# Binding a loop and helical face of ClpS

The site on the adaptor protein ClpS from Amycolatopsis poses a mixed chemical problem. A partly polar loop runs into a helical surface of greasy and aromatic side chains, broken by glycines. A binder must cover the nonpolar patches without stranding polar groups that would otherwise bond to water.

Target sequence: MEEERPWAVIVHNDDVNTFVGVGYVVHTVFGLPLDRAAELVRDVHTTGEALLTWCAGREQAEELVSRFQVWGIRATVRGSAHA

Starting design, a helical minibinder of 94 residues: SEEELEEELIREMGRPYTAIRYLARMYKEEGEERLIKFLKSEPFREEVEELLKEAKEAVKKVENEKAKKLAERNIKIVEKALKKAKKEVEEENQ

Folding the sequences together gives this model.
Amino acid sequence: MEEERPWAVIVHNDDVNTFVGVGYVVHTVFGLPLDRAAELVRDVHTTGEALLTWCAGREQAEELVSRFQVWGIRATVRGSAHA
Amino acid sequence: SEEELEEELIREMGRPYTAIRYLARMYKEEGEERLIKFLKSEPFREEVEELLKEAKEAVKKVENEKAKKLAERNIKIVEKALKKAKKEVEEENQ
Repeated sequence: MEEERPWAVIVHNDDVNTFVGVGYVVHTVFGLPLDRAAELVRDVHTTGEALLTWCAGREQAEELVSRFQVWGIRATVRGSAHA
Repeated sequence: SEEELEEELIREMGRPYTAIRYLARMYKEEGEERLIKFLKSEPFREEVEELLKEAKEAVKKVENEKAKKLAERNIKIVEKALKKAKKEVEEENQ
């Protein structure tokens, strides 16, 4: 298997933020292409959570989560134990 | 300042206005075509329809006239872009 054991940044549904607000932030602040931002928001809506991206290091993933906290968006790191 | 008015609007109007101000900011910084493209995405378009209805009702209760006019302008910007986005989606679904 050639894949590294990546650290996932997961965005979670909450009842504080609008889907428009989450879509705006991931698209304009985190730079996701619009089709990826729309897909992410759909997944958050339908399943309660969605993958933002994979990171090579845990510290990188935790930094992204901290940036979401500035915007009041719930996010977590899901780690290599799943790989 | 405009930032103070926006904070007041968020406190008085809540979540519907938070979303609207983001979209109005996209319009001002990147133009109407960018906002239209954003609103063509179904999850955003469907929610914005509801948020606009709520924002239009909530703005009636805003007492600060400068804040009220700012909110009404931003609501109109988003509403205009939404109408265009819906029309484009309908034409593309032919």

All structures and outcomes here are predictions from models, and none has been checked by experiment. Each mutant is made from the best design so far and compared with it. Edits are always to the binder, and the residues they touch are the target's.

## Helix 2 and the target loop

The first mutant changes arginine 15 to glutamate and leucine 23 to phenylalanine. The binder's Arg15 hydrogen-bonds to the backbone of target Val16 and lies against Val16 and Thr18, while Leu23 touches Val20. This mutant ranks far worse, and no reliable complex is modelled. Charge reversal near target Asp15 or crowding at Val20 could be responsible.

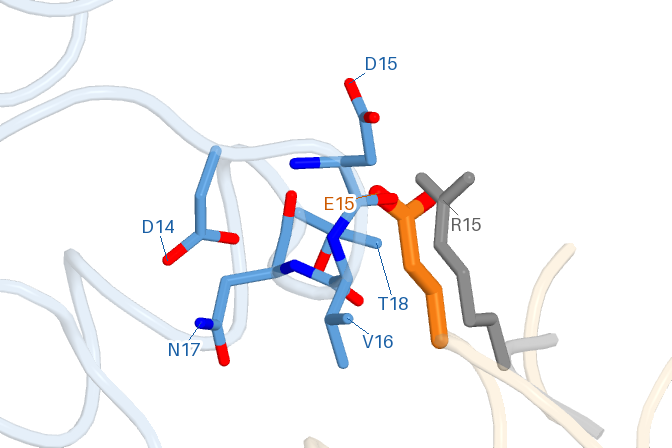
Arginine 15 to glutamate beside target Asp15, Val16 and Thr18, with the old side chain gray, the new one orange and the target blue. Throughout, dashed lines are the polar contacts of just the one model drawn; the description keeps to bonds found in a majority of the models.

Next, arginine 15 to glutamine is paired with alanine 19 to glutamate, where the alanine rests on Thr18 and Val20. The result is a poorer predicted binder. Glu19 hydrogen-bonds to Thr18 and the Gly21 backbone, but Gln15 loses the Val16 bond. The new bonds may not repay that loss and the cost of burying a charge.

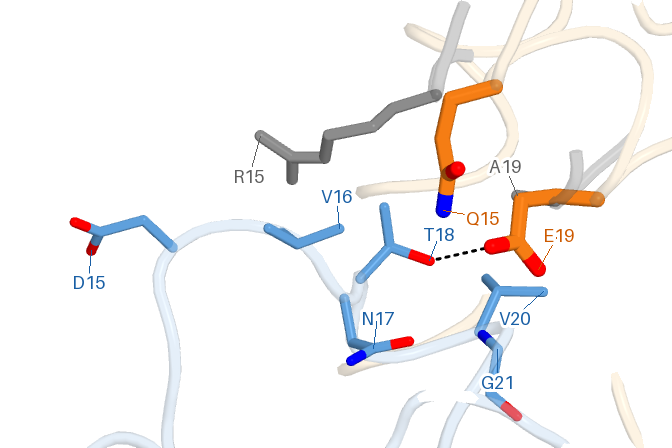
Arginine 15 to glutamine and alanine 19 to glutamate, near target Val16, Thr18 and Gly21.

## Helices 3 and 4 around target Phe19 and Val20

One mutant combines arginine 34 to asparagine, valine 48 to alanine and alanine 58 to serine. Arg34 hydrogen-bonds to His27, Val48 touches Val20, and Ala58 is off the interface. The modelled interface improves, and all three edits are kept. Asn34 and Ser58 make no lasting contact and Ala48 only grazes Val20, so the contacts do not explain the gain.

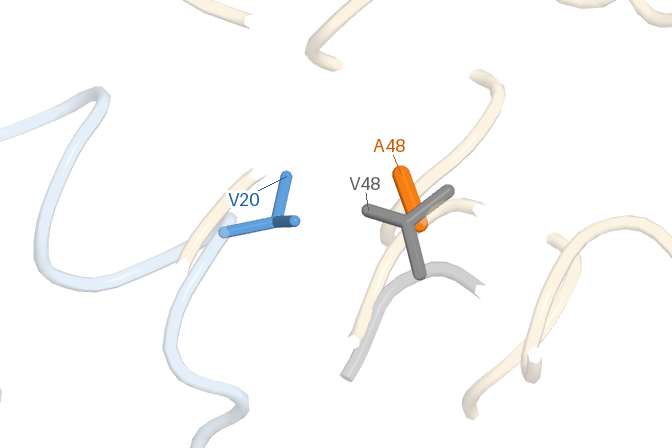
Valine 48 to alanine beside target Val20.

Now come arginine 15 to serine, lysine 37 to tyrosine and glutamate 47 to leucine. Arg15 holds the loop, Lys37 brushes Leu34, and Glu47 lies on Thr18 and Phe19 while hydrogen-bonding to the backbone of Phe19 and Val20. The mutant scores far below the best design so far, with no dependable pose. Backbone amides at the start of a helix suit a carboxylate, and leucine cannot bond to them, which is one plausible cause.

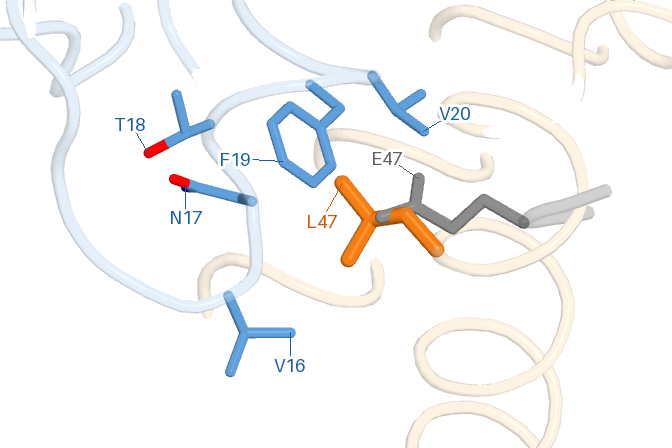
Glutamate 47 to leucine at target Thr18, Phe19 and Val20.

Glutamate 6 to asparagine, away from the target, accompanies phenylalanine 44 to isoleucine. The old ring spans Phe19, Gly23, Leu34, Ala37, Ala38 and Val41. This is a better predicted binder, and both edits carry forward. Ile44 covers just Phe19, Val20 and Val41, while binder Glu30 gains a hydrogen bond to His27 and binder Asn34 reaches target Leu34. The smaller side chain may let the helices settle differently.

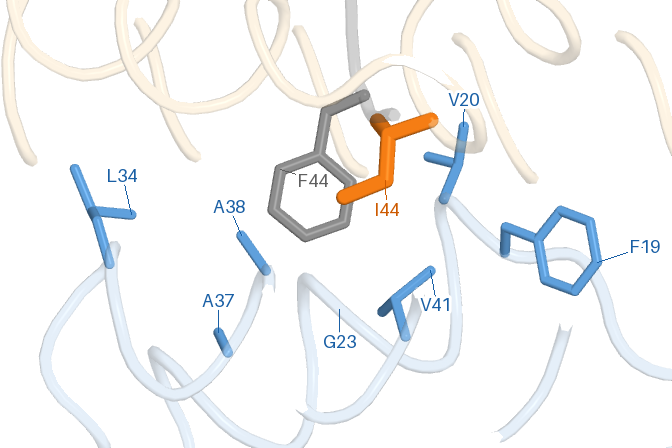
Phenylalanine 44 to isoleucine among target Phe19, Val20, Leu34 and Val41.

The next edits are tyrosine 22 to glutamate, isoleucine 44 to leucine and alanine 48 to leucine. Tyr22 covers Gly21, Tyr24 and Trp71, Ile44 sits in its nonpolar patch, and Ala48 grazes Val20. The modelled interface deteriorates. Leu44 keeps the same partners and Leu48 finds none, but Glu22 retains only Tyr24, making the missing ring a likely contributor.

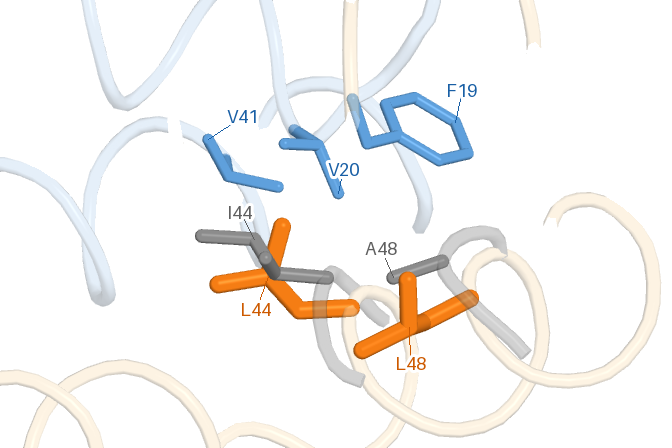
Isoleucine 44 to leucine and alanine 48 to leucine, near target Phe19, Val20 and Val41.

Proline 43, which now touches Phe19 and His45, goes to tyrosine, together with glutamate 47 to lysine at the backbone site. The pair ranks far worse and gives no trustworthy pose. Lysine brings positive charge to amides that need an acceptor, and the tyrosine may be too bulky.

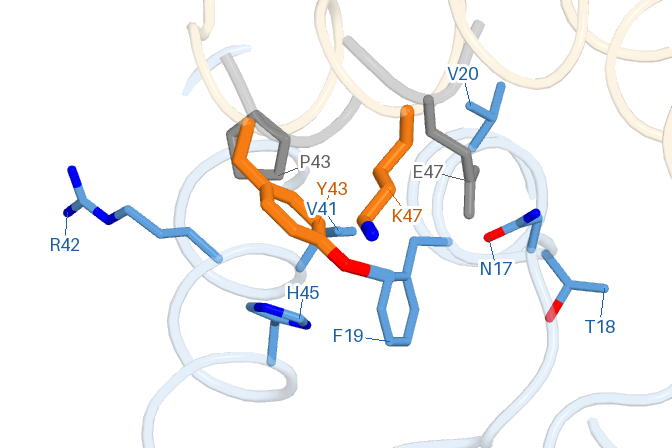
Proline 43 to tyrosine and glutamate 47 to lysine, near target Phe19, Val20 and His45.

Another mutant carries methionine 26 to glutamine, proline 43 to histidine and isoleucine 44 to glutamate. Met26 skims Tyr24, His27 and Thr28, while the other two flank Phe19. It is a much poorer predicted binder, and its placement is uncertain. A charge against target Val20 and Val41 is probably costly, though the edits cannot be separated.

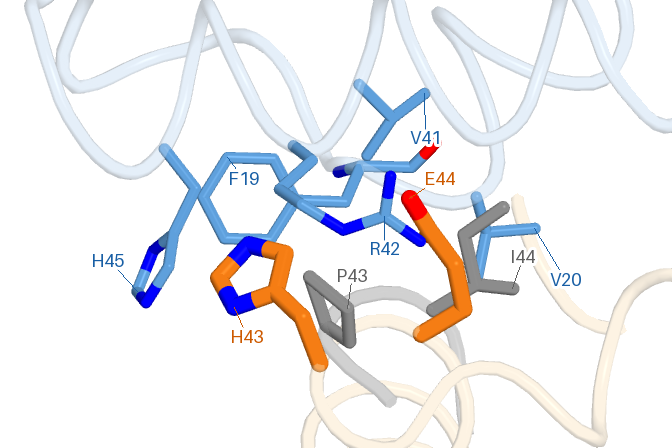
Proline 43 to histidine and isoleucine 44 to glutamate near target Phe19, Val20 and Val41, with the mutant laid onto the earlier design's pose.

Glutamate 29 to aspartate is then tried with proline 43 to valine. Glu29 hardly reaches Tyr24, and Pro43 meets Phe19 and His45. The mutant scores above the best design so far and replaces it. Asp29 makes no stable contact, whereas Val43 keeps the proline's partners and adds Val41, as binder Ile44 leaves Phe19. A compact, branched hydrocarbon seems to suit this spot.

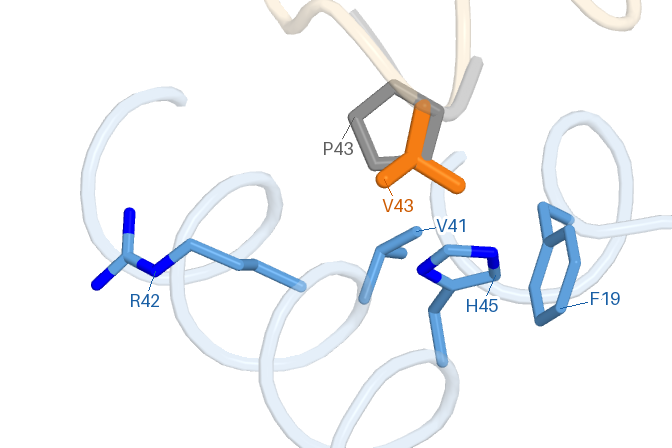
Proline 43 to valine beside target Phe19, Val41 and His45.

Arginine 25 to lysine and glutamate 47 to aspartate both preserve charge. Arg25 hydrogen-bonds to Tyr24, and Glu47 to the Phe19 and Val20 backbone. The mutant ranks about level and is not adopted. Lys25 loses its bond, but Asp47 keeps the backbone bonds, suggesting that the carboxylate matters more than its reach.

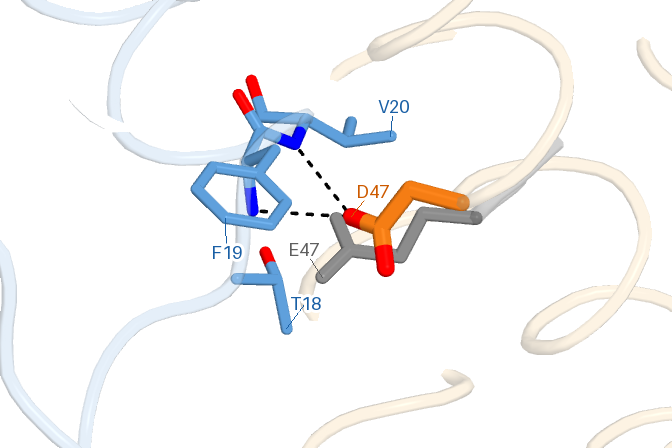
Glutamate 47 to aspartate at target Thr18, Phe19 and Val20.

## Helices 2 and 3 from the target loop to Leu34

Arginine 15 to phenylalanine comes with phenylalanine 38 to leucine and serine 41 to aspartate. Arg15 bonds to Val16, Phe38 covers Gly23, Tyr24 and Leu34, and Ser41 touches Ala38. The modelled interface deteriorates sharply. Asp41 gains a salt bridge with Arg42, but Phe15 touches only Thr18 and Leu38 only Leu34. An ion pair apparently cannot make up for the lost bond and packing.

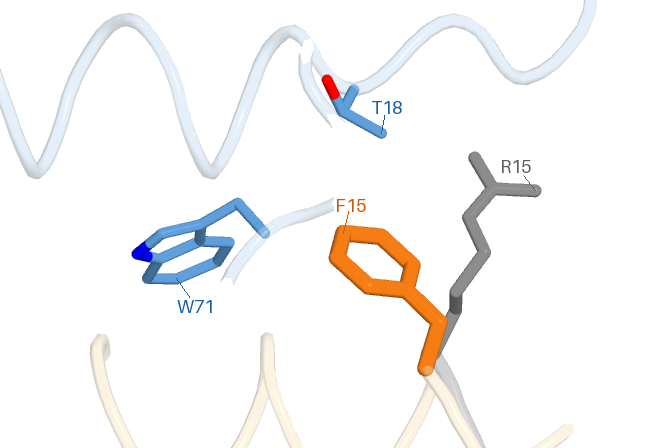
Arginine 15 to phenylalanine with target Thr18 and Trp71, the old binder laid onto the new pose.

The following mutant has arginine 15 to tyrosine, methionine 26 to tryptophan and isoleucine 44 to valine. Arg15 is on the loop, Met26 skims the Tyr24 helix, and Ile44 presses on Val20 and Val41. It scores far below the best design so far. Trp26 settles on Tyr24, His27 and Leu34, but Tyr15 lacks the Val16 bond and Val44 scarcely reaches its partners. Binder Phe38 and Val43 also lose contacts, so the loosening may be widespread.

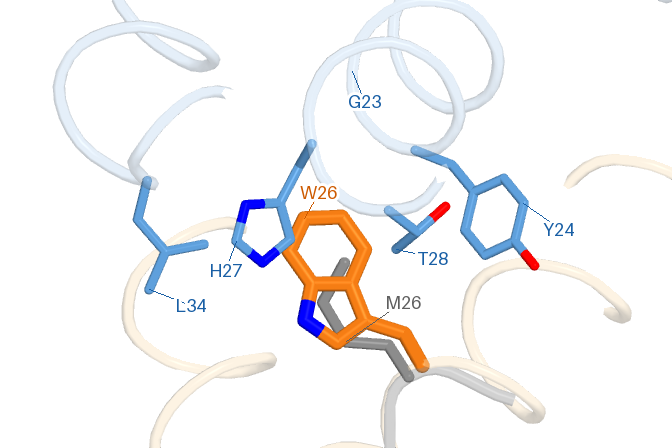
Methionine 26 to tryptophan beside target Tyr24, His27 and Leu34.

Arginine 15 to serine returns, now with methionine 26 to phenylalanine, again altering the Val16 bond and the light contact near Tyr24. The ranking is essentially unchanged, and the best design so far stands. Ser15 leaves the target, while Phe26 lies on Tyr24, His27 and Leu34. A gain may offset a loss, but either way this mutant holds its rank without the arginine.

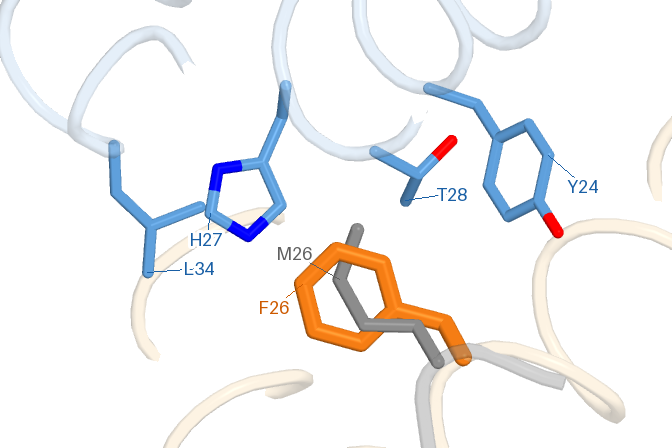
Methionine 26 to phenylalanine beside target Tyr24, His27 and Leu34.

Next are alanine 19 to proline, phenylalanine 38 to tyrosine and leucine 51 to threonine. Ala19 touches Val20, Phe38 lies over Gly23, Tyr24 and Leu34, and Leu51 meets Thr18. This is a far poorer predicted binder. Tyr38 hydrogen-bonds to the Val20 and Tyr24 backbone but stops packing against Tyr24, and Thr51 loses contact. Pro19 touches Thr18 and Val20, yet may strain its own helix.

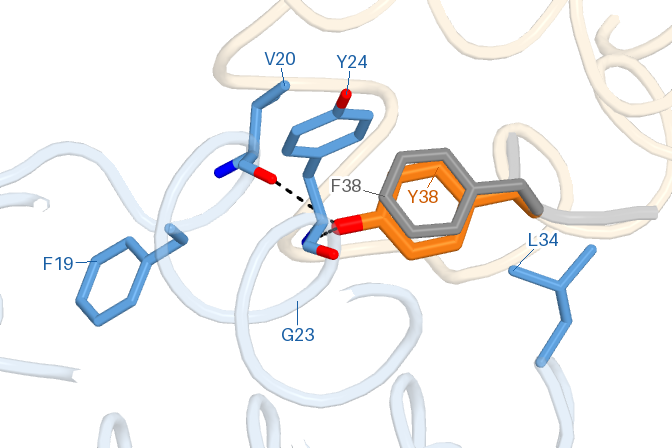
Phenylalanine 38 to tyrosine near target Val20, Gly23, Tyr24 and Leu34.

Alanine 19 to leucine and leucine 23 to isoleucine alter side chains that both rest on Val20. The mutant ranks worse. Both still touch Val20 and Leu19 adds Thr18, but binder Tyr22 loses Gly21 and Trp71, and the His27 bond passes from binder Glu30 to Asp29. Extra bulk at position 19 may lever the helix away.

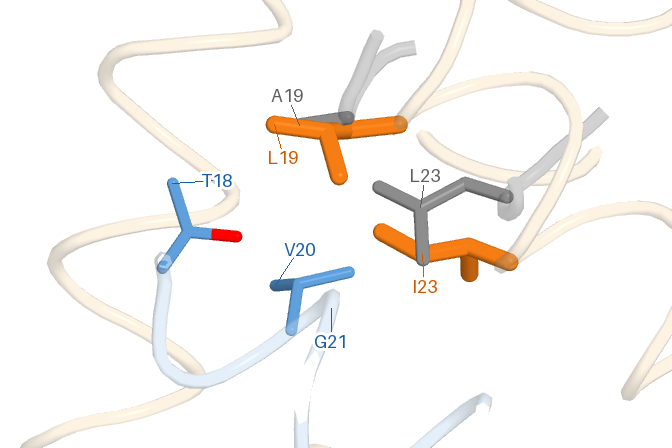
Alanine 19 to leucine and leucine 23 to isoleucine, near target Thr18, Val20 and Gly21.

## The aromatic flank, the backbone site and the loop

One mutant changes tyrosine 22, isoleucine 44 and glutamate 47 all to phenylalanine. These respectively cover the Trp71 flank, touch Val20 and Val41, and bond to the target backbone. It scores far below the best design so far. Phe22 adds Val25 and Phe44 spreads toward Leu34, but Phe47 makes no hydrogen bonds, and those to Val16 and His27 vanish too. Added nonpolar contact seems a poor substitute for these polar anchors.

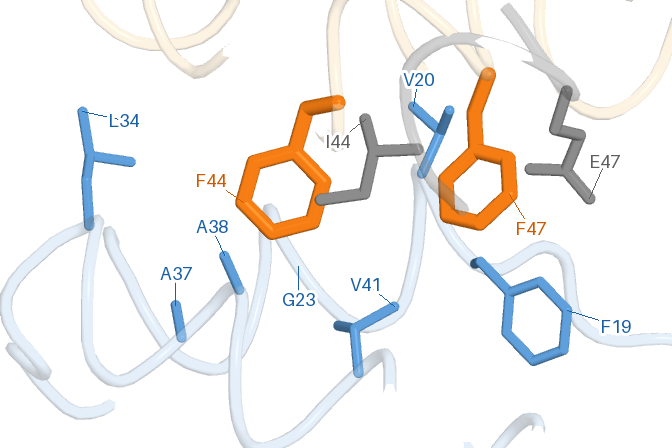
Isoleucine 44 and glutamate 47 to phenylalanine, near target Phe19, Val20, Leu34 and Val41.

Methionine 26 to glutamate and lysine 37 to aspartate join glutamate 47 to tyrosine. Met26 skims Tyr24, Lys37 touches Leu34, and Glu47 holds the backbone. The modelled interface deteriorates greatly. The binder shifts, with Glu26 on Tyr24, Asp37 bonded to His27, and Tyr47 against Phe19, Val41 and His45. The missing backbone bonds may be what lets it slide.

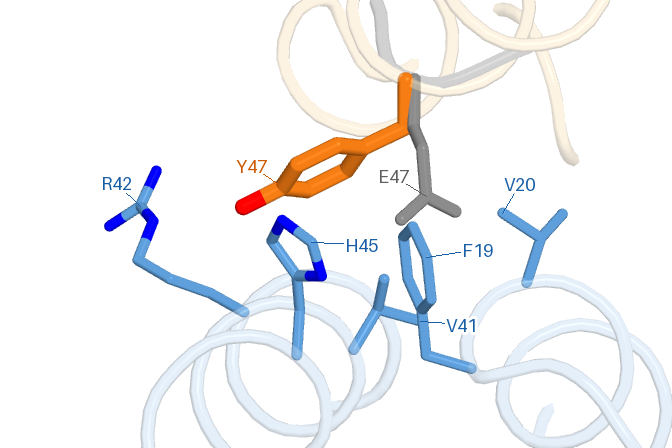
Glutamate 47 to tyrosine near target Phe19, Val41 and His45, the old binder laid onto the new pose.

Tyrosine 22 to valine, phenylalanine 38 to leucine and valine 43 to phenylalanine redistribute the rings. Tyr22 and Phe38 lie over Gly21 and Gly23 and share Tyr24, while Val43 meets Phe19, Val41 and His45. The mutant ranks much worse. Val22 keeps only Tyr24, Leu38 only Leu34, and Phe43 trades Val41 for Arg42. Glycines leave flat surface that smaller side chains probably cannot cover.

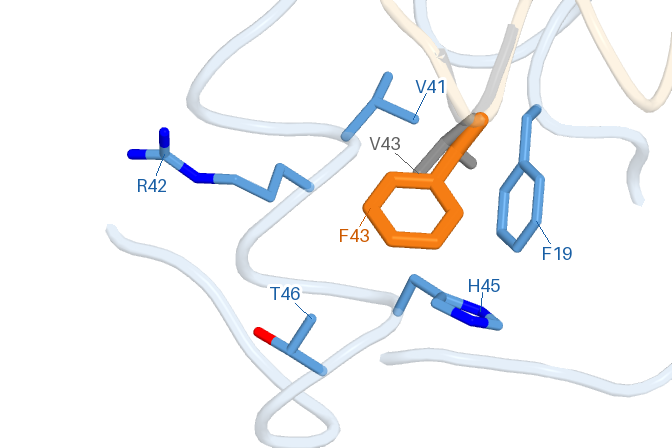
Valine 43 to phenylalanine among target Phe19, Val41, Arg42 and His45.

Arginine 15 to phenylalanine is also paired with glutamate 65 to lysine. Arg15 engages Val16 and Thr18, whereas Glu65 is clear of the target. The result is a poorer predicted binder. Phe15 just brushes Val16, Lys65 makes no contact, and binder Ile44 loses Val20. The loop edit is the likelier cause, perhaps because a ring fits this polar edge badly.

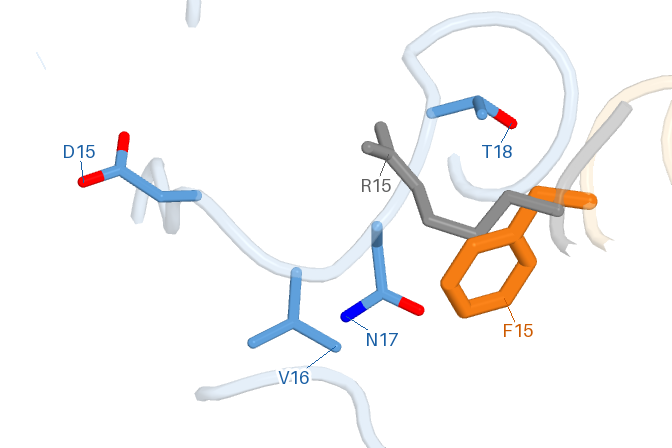
Arginine 15 to phenylalanine beside target Asp15, Val16 and Thr18.

## The whole interface

The best design overall is the mutant that introduced Asp29 and Val43, which also inherits Asn6, Asn34, Ile44, Ala48 and Ser58. It ranks far better than the start, and its interface is predicted with confidence.

Final sequence: SEEELNEELIREMGRPYTAIRYLARMYKDEGEENLIKFLKSEVIREEAEELLKEAKESVKKVENEKAKKLAERNIKIVEKALKKAKKEVEEENQ

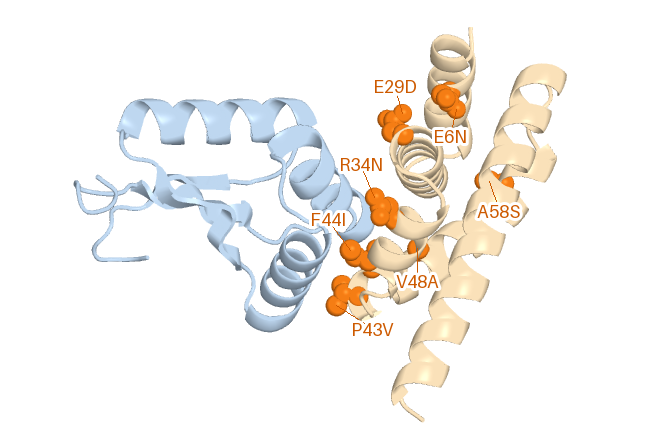
The final complex, with the target pale blue, the binder pale orange and side chains that differ from the start as orange spheres.

The predictions favor a carboxylate at binder position 47, glutamate or aspartate, facing the backbone of target Phe19 and Val20. Every mutant lacking one fares far worse, though each has other edits too. Beside it they favor branched hydrocarbons, Val43 and Ile44, on the target's Phe19, Val20 and Val41 patch.

They also favor rings over the target's glycines, with binder Tyr22 reaching Tyr24 and Trp71 and binder Phe38 reaching Tyr24 and Leu34. Position 19 seems best kept small, with Leu23 alongside it on target Val20. Arginine suits position 15 at the loop, although serine is tolerated in company with Phe26.

The changes to avoid, on these predictions, are nonpolar, aromatic or positive side chains at 47, rings at 15 or 43, charge at 44, and shrinking the side chains at 22 and 38. An extra hydrogen bond or salt bridge is not expected to rescue a design that gives up these interactions.